The surface this binder covers belongs to a DUF4440 domain-containing protein from Burkholderiaceae. It brings together polar residues on a helix, a tryptophan on a strand, and loops that mix large hydrophobic side chains with glycine and alanine.

Target sequence: MDETGIRALEERLKQAMLKSDVAALDALLADDLSFVDATGKVWTKADDLNGHRYGMQRIEKIDVEEQSVRVYGAFAVTVTRVALSGTFAGAPFAGSLRYTRTWGDIGGTWRVVAAQCGLAPF

Starting minibinder, 66 residues: SLEGMTDDELVLEMVRVTNLLQEAGKIPRVTDAQISAFFDFANDPTEETRKALIKAIKELKKILAE

Predicted complex (target, then binder):
């Protein structure tokens, strides 16, 4: 897996999030994923899939502003700055965020194994 | 009634009520406890998680009716 391949995986993840494509998310996320949001709350893969499945979260816009990719053999780290908007539990949200994601090769299948985001006003 | 809904009907009822609050111009202030009740039930439907979700839905319906 090279840098171009990881950028393609990031694009597939972005499209799955925008479409609330639960099958694609299930394939792209490790079963034991921990995602830490900008408030420090920890979410599971089940949380993410069910938020999309039932429409509790709906992402309306993801505009990638910056992205770095580093490949370390069997894993890769991306840092992706986005302008993001949508709704969660009926409340609209919008802002600039910076995501750090670790992608890992798990038996020949690349999946997000860890993720965190923070506010990125600058 | 909420007590008679299937698991899927109940989780979708929560989402429906939050959408109705948004449509009514009532900015929903869904609490952390109400959010947890949704995900706890969606992830693991038990009698306990079901009761918590029903309580959350009833609380939000009171706001909608104001």
């Amino acid at each position: 897996m090279d840098e171009t391949g990881i950028r393609a995986l990031e694009e597939r993840l972005k499209q799955a999030m925008l479409k609330s494509d639960v099958a694609a998310l299930d394939a792209l996320l490790a079963d034991d994923l921990s995602f830490v949001d900008a408030t420090g709350k920890v979410w599971t893969k089940a949380d993410d899939l069910n938020g999309h499945r039932y429409g509790m979260q709906r992402i309306e816009k993801i505009d990638v502003e910056e992205q770095s990719v580093r490949v370390y053999g069997a894993f890769a780290v991306t840092v992706t700055r986005v302008a993001l908007s949508g709704t969660f539990a009926g409340a609209p949200f919008a802002g600039s965020l910076r995501y750090t994601r670790t992608w890992g090769d798990i038996g020949g299948t690349w999946r997000v194994v860890a993720a965190q985001c923070g506010l990125a006003p600058f | 009634s909420l007590e008679g809904m299937t698991d899927d009907e109940l989780v979708l009822e929560m989402v429906r009520v939050t959408n109705l609050l948004q449509e009514a111009g009532k900015i929903p202030r869904v609490t952390d406890a109400q959010i947890s009740a949704f995900f706890d039930f969606a992830n693991d439907p038990t009698e306990e998680t079901r009761k918590a979700l029903i309580k959350a839905i009833k609380e939000l319906k009171k706001i909608l009716a104001e």

The binder's first helix lies along the target's loops at Y54 to M56 and at A89 and G90. Its second helix covers target W43, F88 and the stretch from A46 to M56. Nothing here comes from an assay: every structure and every effect on binding is a model's prediction. Each mutant is built on the current lead, initially the starting design.

## Mutant 1

Problem: Binder V15 rests on target Y54, G55 and M56, and Q22 on target G90. Do V15L and Q22H make a weaker binder?

Solution: Yes, a weaker one is predicted. Both positions keep their partners and H22 adds target P92, but binder L12, M14 and T18 lose contacts. Perhaps the pair shifts the first helix. Neither edit is kept.

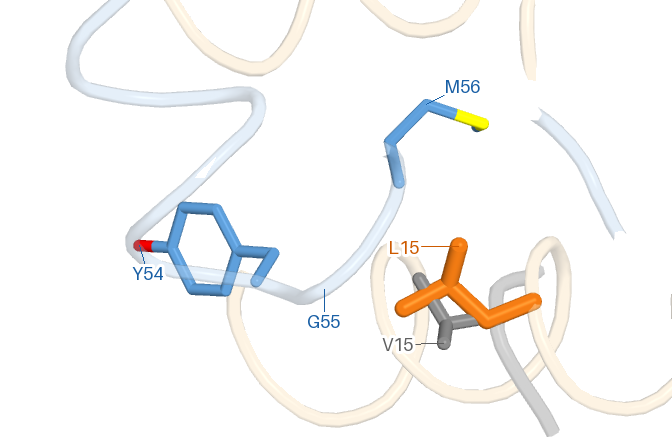
V15L beside target Y54, G55 and M56, with the old side chain gray, the new one orange and the target's residues blue. In every panel, a dashed line is a polar contact in that particular model; only those that persist from model to model count as bonds in the text.

## Mutant 2

Problem: Binder A42 touches target N50 and hydrogen-bonds to it through its own backbone. After A42M, does binding go down?

Solution: Yes, predicted binding goes down, and alanine stays. M42 reaches target Y54, but both it and binder N43 lose their hydrogen bonds to N50, which may outweigh the added packing.

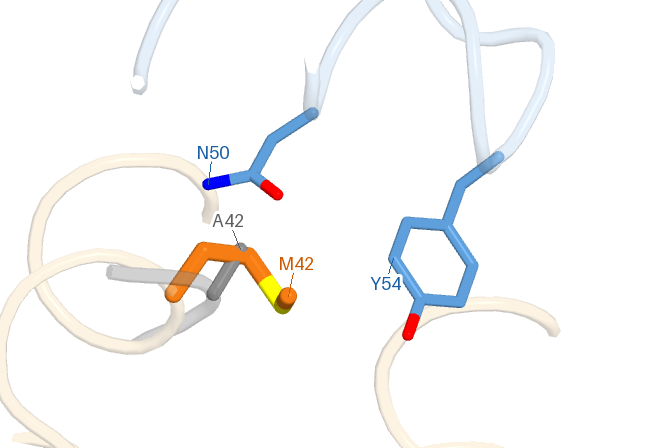
A42M beside target N50 and Y54.

## Mutant 3

Problem: Binder L12 touches target Y54, and A42 meets target N50. Are L12M and A42L likely to gain or lose affinity?

Solution: Likely neither; computed affinity holds, and the current lead stands. Both new side chains touch Y54, possibly offsetting lost contacts, including the hydrogen bonds from binder positions 8 and 42.

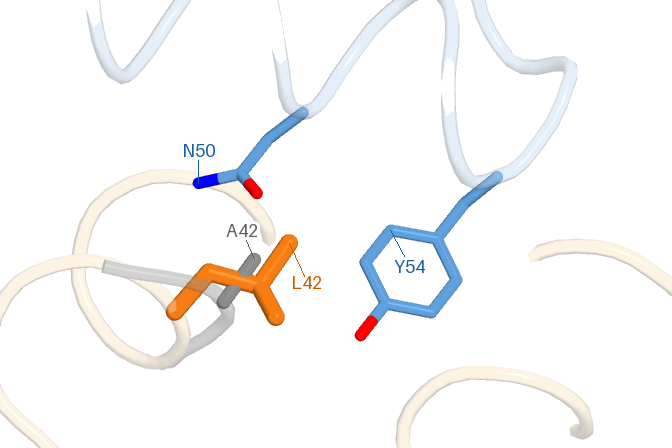
A42L beside target N50 and Y54.

## Mutant 4

Problem: Binder T18 lies against target A89, while N43 touches target A46 and hydrogen-bonds to D47 and N50. Do T18N and N43I raise binding?

Solution: They don't; they lower predicted binding sharply and are dropped. N18 only grazes the target, and I43 touches A46 and D47 with a side chain that cannot hydrogen-bond. Either edit could be responsible.

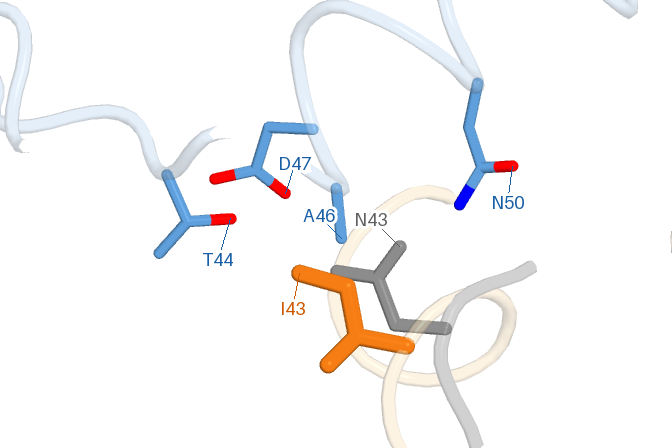
N43I among target T44, A46, D47 and N50.

## Mutant 5

Problem: Binder Q22 sits against target G90. Might Q22N weaken the binder?

Solution: It is predicted to be stronger, in fact, and becomes the current lead. N22 still touches G90 with an amide side chain one carbon shorter, while binder M14 and V15 lose some packing. These contacts do not explain the gain.

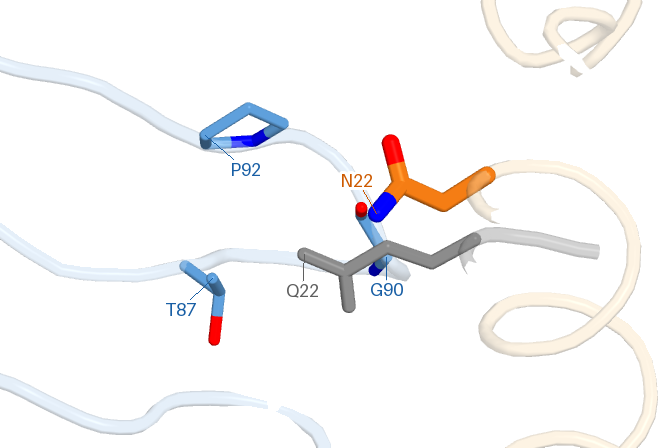
Q22N near target T87, G90 and P92.

## Mutant 6

Problem: Binder D8 starts out hydrogen-bonded to target Y54, and F38 leans on target Y54 and M56. After D8L and F38V, does binding fall?

Solution: Yes, it falls steeply in the prediction, and both edits are discarded. The model cannot place the binder reliably. Removing a hydrogen-bond acceptor and an aromatic ring together plausibly loosens the hold on Y54.

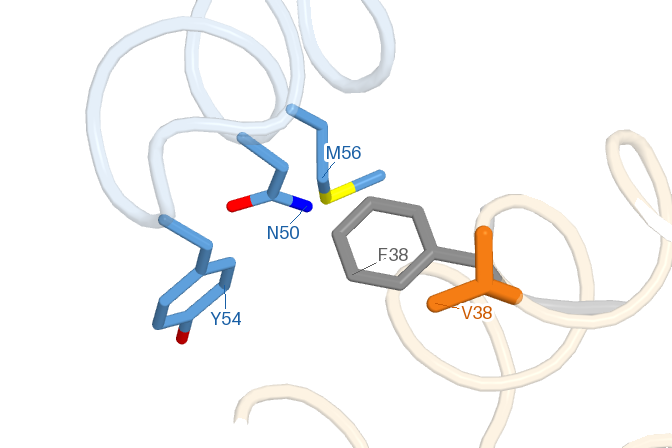
F38V with target N50, Y54 and M56.

## Mutant 7

Problem: Binder F38 covers target Y54 and M56, and A42, one turn along, bonds to target N50. Should F38I with A42L gain or lose affinity?

Solution: The pair is expected to lose a great deal and is set aside. I38 touches only M56, and although L42 reaches Y54, the hydrogen bonds to N50 disappear. Since A42L is tolerated alongside L12M, suspicion falls on the missing ring, though F38I is not tested alone.

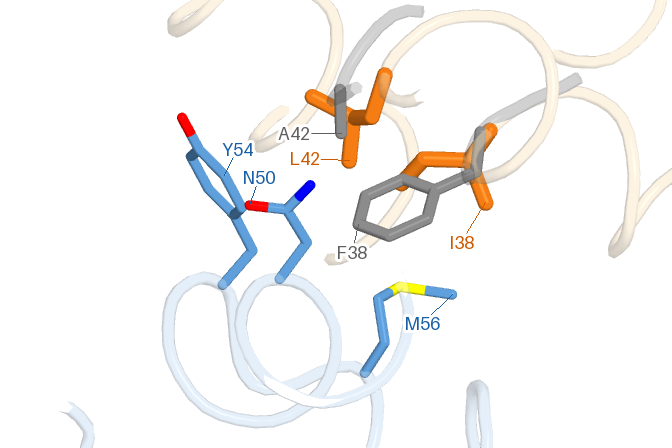
A42L and F38I against target N50, Y54 and M56.

## Mutant 8

Problem: I27, in a binder loop, touches target G90 and A91, and F38 touches target Y54 and M56. Do I27R and F38Y raise binding?

Solution: They do, the model predicts, and both join the current lead. R27 lies against target A89 and A91 and hydrogen-bonds to the A89 backbone. Y38 keeps the ring's packing and bonds to the backbone of target N50. Both edits supply donors suited to backbone carbonyls, a likely benefit, although their shares cannot be separated.

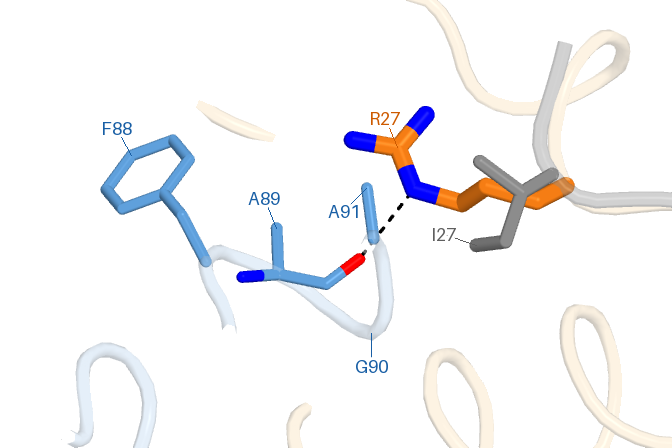
I27R beside target F88, A89, G90 and A91.

## Mutant 9

Problem: Binder V15 now touches target G55 and M56, and F39 nestles among target W43, D47, G51, M56 and F88. Would V15W and F39I give a weaker binder?

Solution: Yes, a much weaker one by prediction, so neither is kept. No trustworthy bound arrangement emerges. Tryptophan may crowd the target loop, isoleucine may underfill the ring's space, or both.

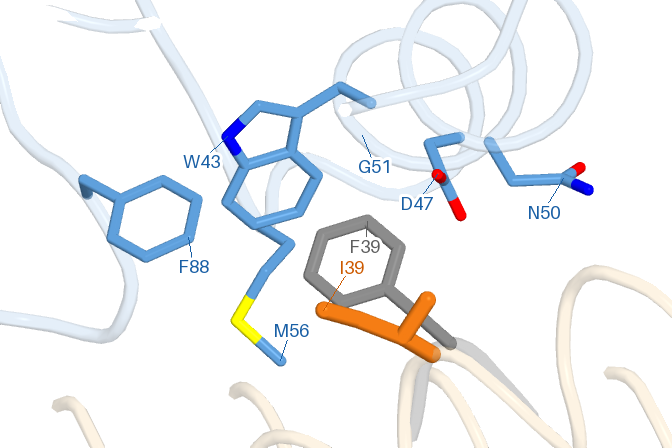
F39I, laid onto the earlier design's pose, with target W43, D47, G51, M56 and F88.

## Mutant 10

Problem: Binder F39 spans the target patch from W43 and D47 to G51, M56 and F88. After F39N alone, does binding go down?

Solution: Yes, modelled binding goes far down, and the edit is dropped. N39 merely brushes W43 and D47, and binder Y38 loses target Y54. A small polar amide seems a poor match for this largely hydrophobic patch.

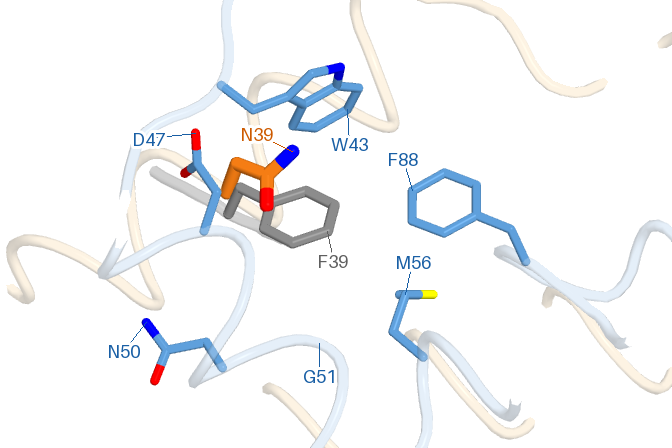
F39N among target W43, D47, G51, M56 and F88.

## Mutant 11

Problem: F39L puts an aliphatic side chain where the binder's ring meets that same patch. Is it likely to gain or lose affinity?

Solution: Likely to lose, says the model, so F39 stays. L39 keeps target W43 and D47 but misses G51, M56 and F88. The loss is milder than with asparagine, suggesting that hydrophobic character helps but reach matters too.

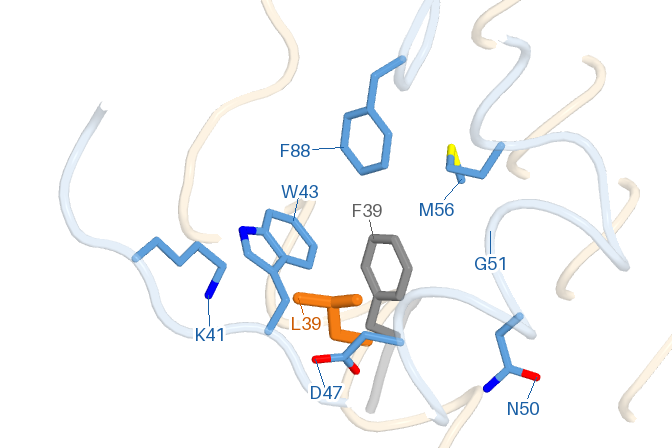
F39L among target K41, W43, D47, G51, M56 and F88.

## Mutant 12

Problem: Binder T18 touches target A89, and R27 bonds to the A89 backbone while lying against A89 and A91. Do T18S and R27I raise binding?

Solution: They don't; computed binding drops greatly, and both are rejected. S18 still touches A89, but I27 keeps only A91. Losing arginine's hydrogen bond probably matters, though threonine's missing methyl group may also contribute.

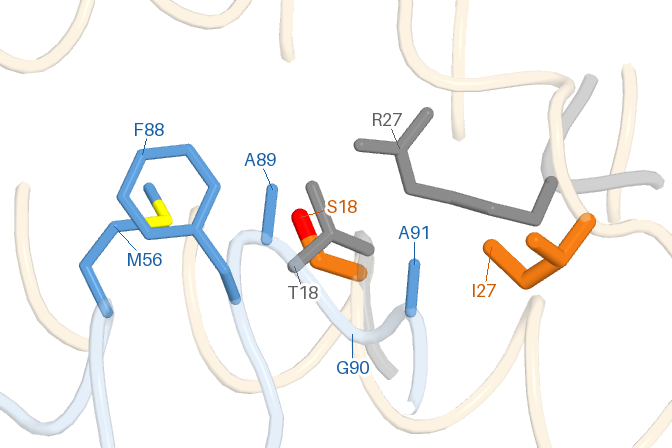
R27I and T18S with target M56, F88, A89, G90 and A91.

## Mutant 13

Problem: Return to binder F39, set between target W43, D47, G51, M56 and F88. Does F39S make a weaker binder?

Solution: Yes, a far weaker one is predicted, and the current lead holds. S39 scarcely reaches D47, and binder Y38 loses its hydrogen bond to target N50 and its contact with Y54. Serine presumably leaves the patch bare and unsettles its neighbour.

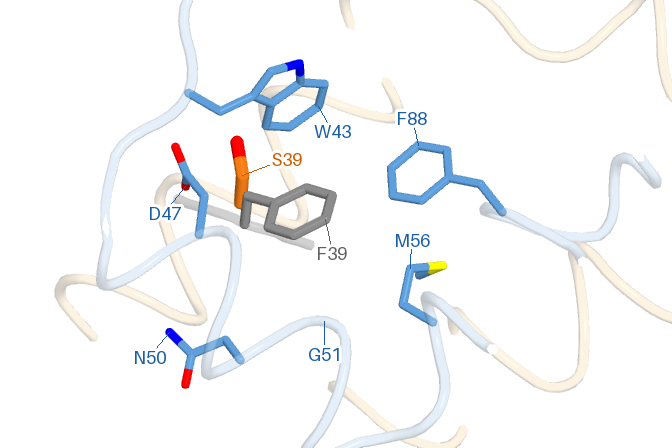
F39S among target W43, D47, G51, M56 and F88.

## Mutant 14

Problem: Binder Y38 rests on target Y54 and M56 and bonds to the N50 backbone. After Y38D, does binding decline?

Solution: Yes, predicted binding declines severely, so tyrosine stays. The model finds no dependable placement from which to read contacts. A short, charged aspartate probably replaces neither the ring's packing nor the hydroxyl's role as a donor.

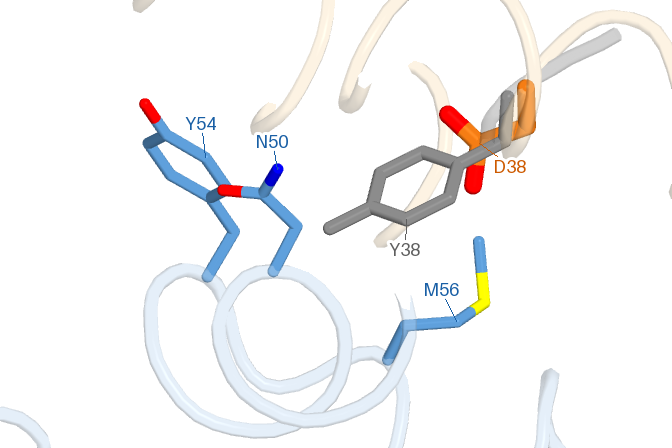
Y38D, laid onto the earlier design's pose, with target N50, Y54 and M56.

## Mutant 15

Problem: Binder L12 touches target Y54, and F39 fills the patch around target W43, M56 and F88. Are L12I and F39W likely to gain or lose affinity?

Solution: They are predicted to lose it and are not kept. I12 retains Y54, and W39 keeps every partner while bonding to the backbone of target D47. Elsewhere, despite some gains, binder T18 and R27 lose packing against target A89, and I35 against F88. The larger ring may nudge that loop away, but L12I could share the blame.

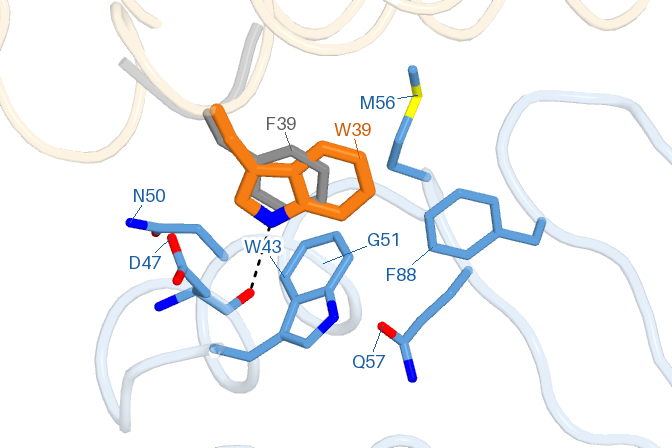
F39W among target W43, D47, G51, M56, Q57 and F88.

## Mutant 16

Problem: Binder R27 and Y38 hydrogen-bond to the target backbone at A89 and N50, respectively. Do R27V and Y38M raise binding?

Solution: They don't; they lower it in the model, and the current lead remains. V27 touches target G90 and A91, and M38 only target M56. Both hydrogen bonds vanish, along with that from binder A42 to N50, which likely accounts for the loss.

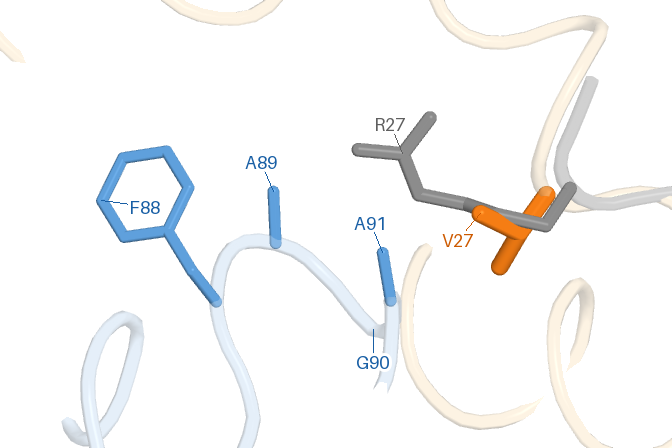
R27V beside target F88, A89, G90 and A91.

## Mutant 17

Problem: Binder V11 touches target Y54, and N22 now both touches target G90 and bonds to its backbone. Do V11A and N22Q weaken the binder?

Solution: No, it is predicted to be stronger, and both edits are carried forward. A11 still meets Y54, binder D8 and V15 gain packing there, and Q22 touches G90 without the hydrogen bond. Alanine may let the first helix settle closer. The earlier gain from Q22N also points toward V11A, but the surroundings have changed and neither edit is isolated here.

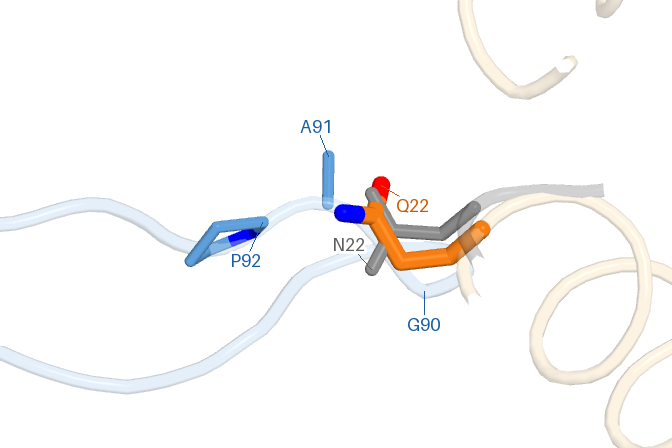
N22Q near target G90, A91 and P92.

## What this surface asks for

Mutant 17 is the best design overall: SLEGMTDDELALEMVRVTNLLQEAGKRPRVTDAQISAYFDFANDPTEETRKALIKAIKELKKILAE

It differs from the start by V11A, I27R and F38Y. Its predicted binding is far better than the starting design's, and the interface is modelled with confidence.

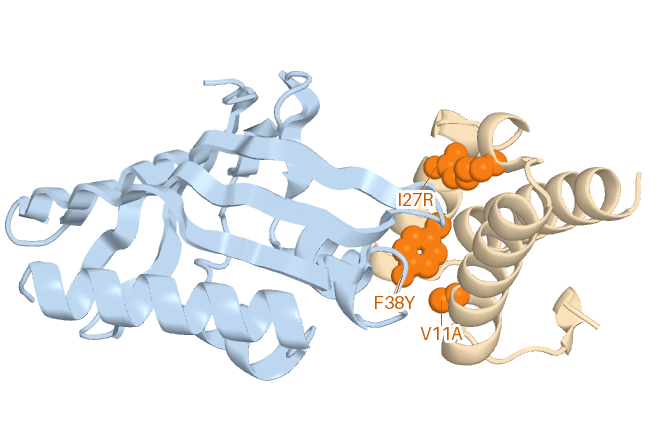
The final complex, with the target pale blue, the binder pale orange and the side chains that differ from the start as orange spheres.

The predictions favor neighbouring aromatic residues on the binder's second helix. Position 39 suits phenylalanine, which spans target W43, M56 and F88, and position 38 suits tyrosine, which covers target Y54 and M56 while bonding to the N50 backbone. Around this core they favor hydrogen bonds: binder R27 to the target A89 backbone, N43 to target D47 and N50, and the backbone of a small A42 to N50. On the first helix, the favored design surrounds target Y54 with D8, A11, L12 and V15, sets T18 against target A89, and accepts an amide side chain at position 22.

They disfavor smaller or polar residues at binder position 39, losing the ring at 38, and combinations that swap the donors at 27 or 43 for hydrocarbon. Extra bulk at 15, 39 or 42 brings no predicted gain in any mutant tried, even where the larger side chain adds contacts of its own.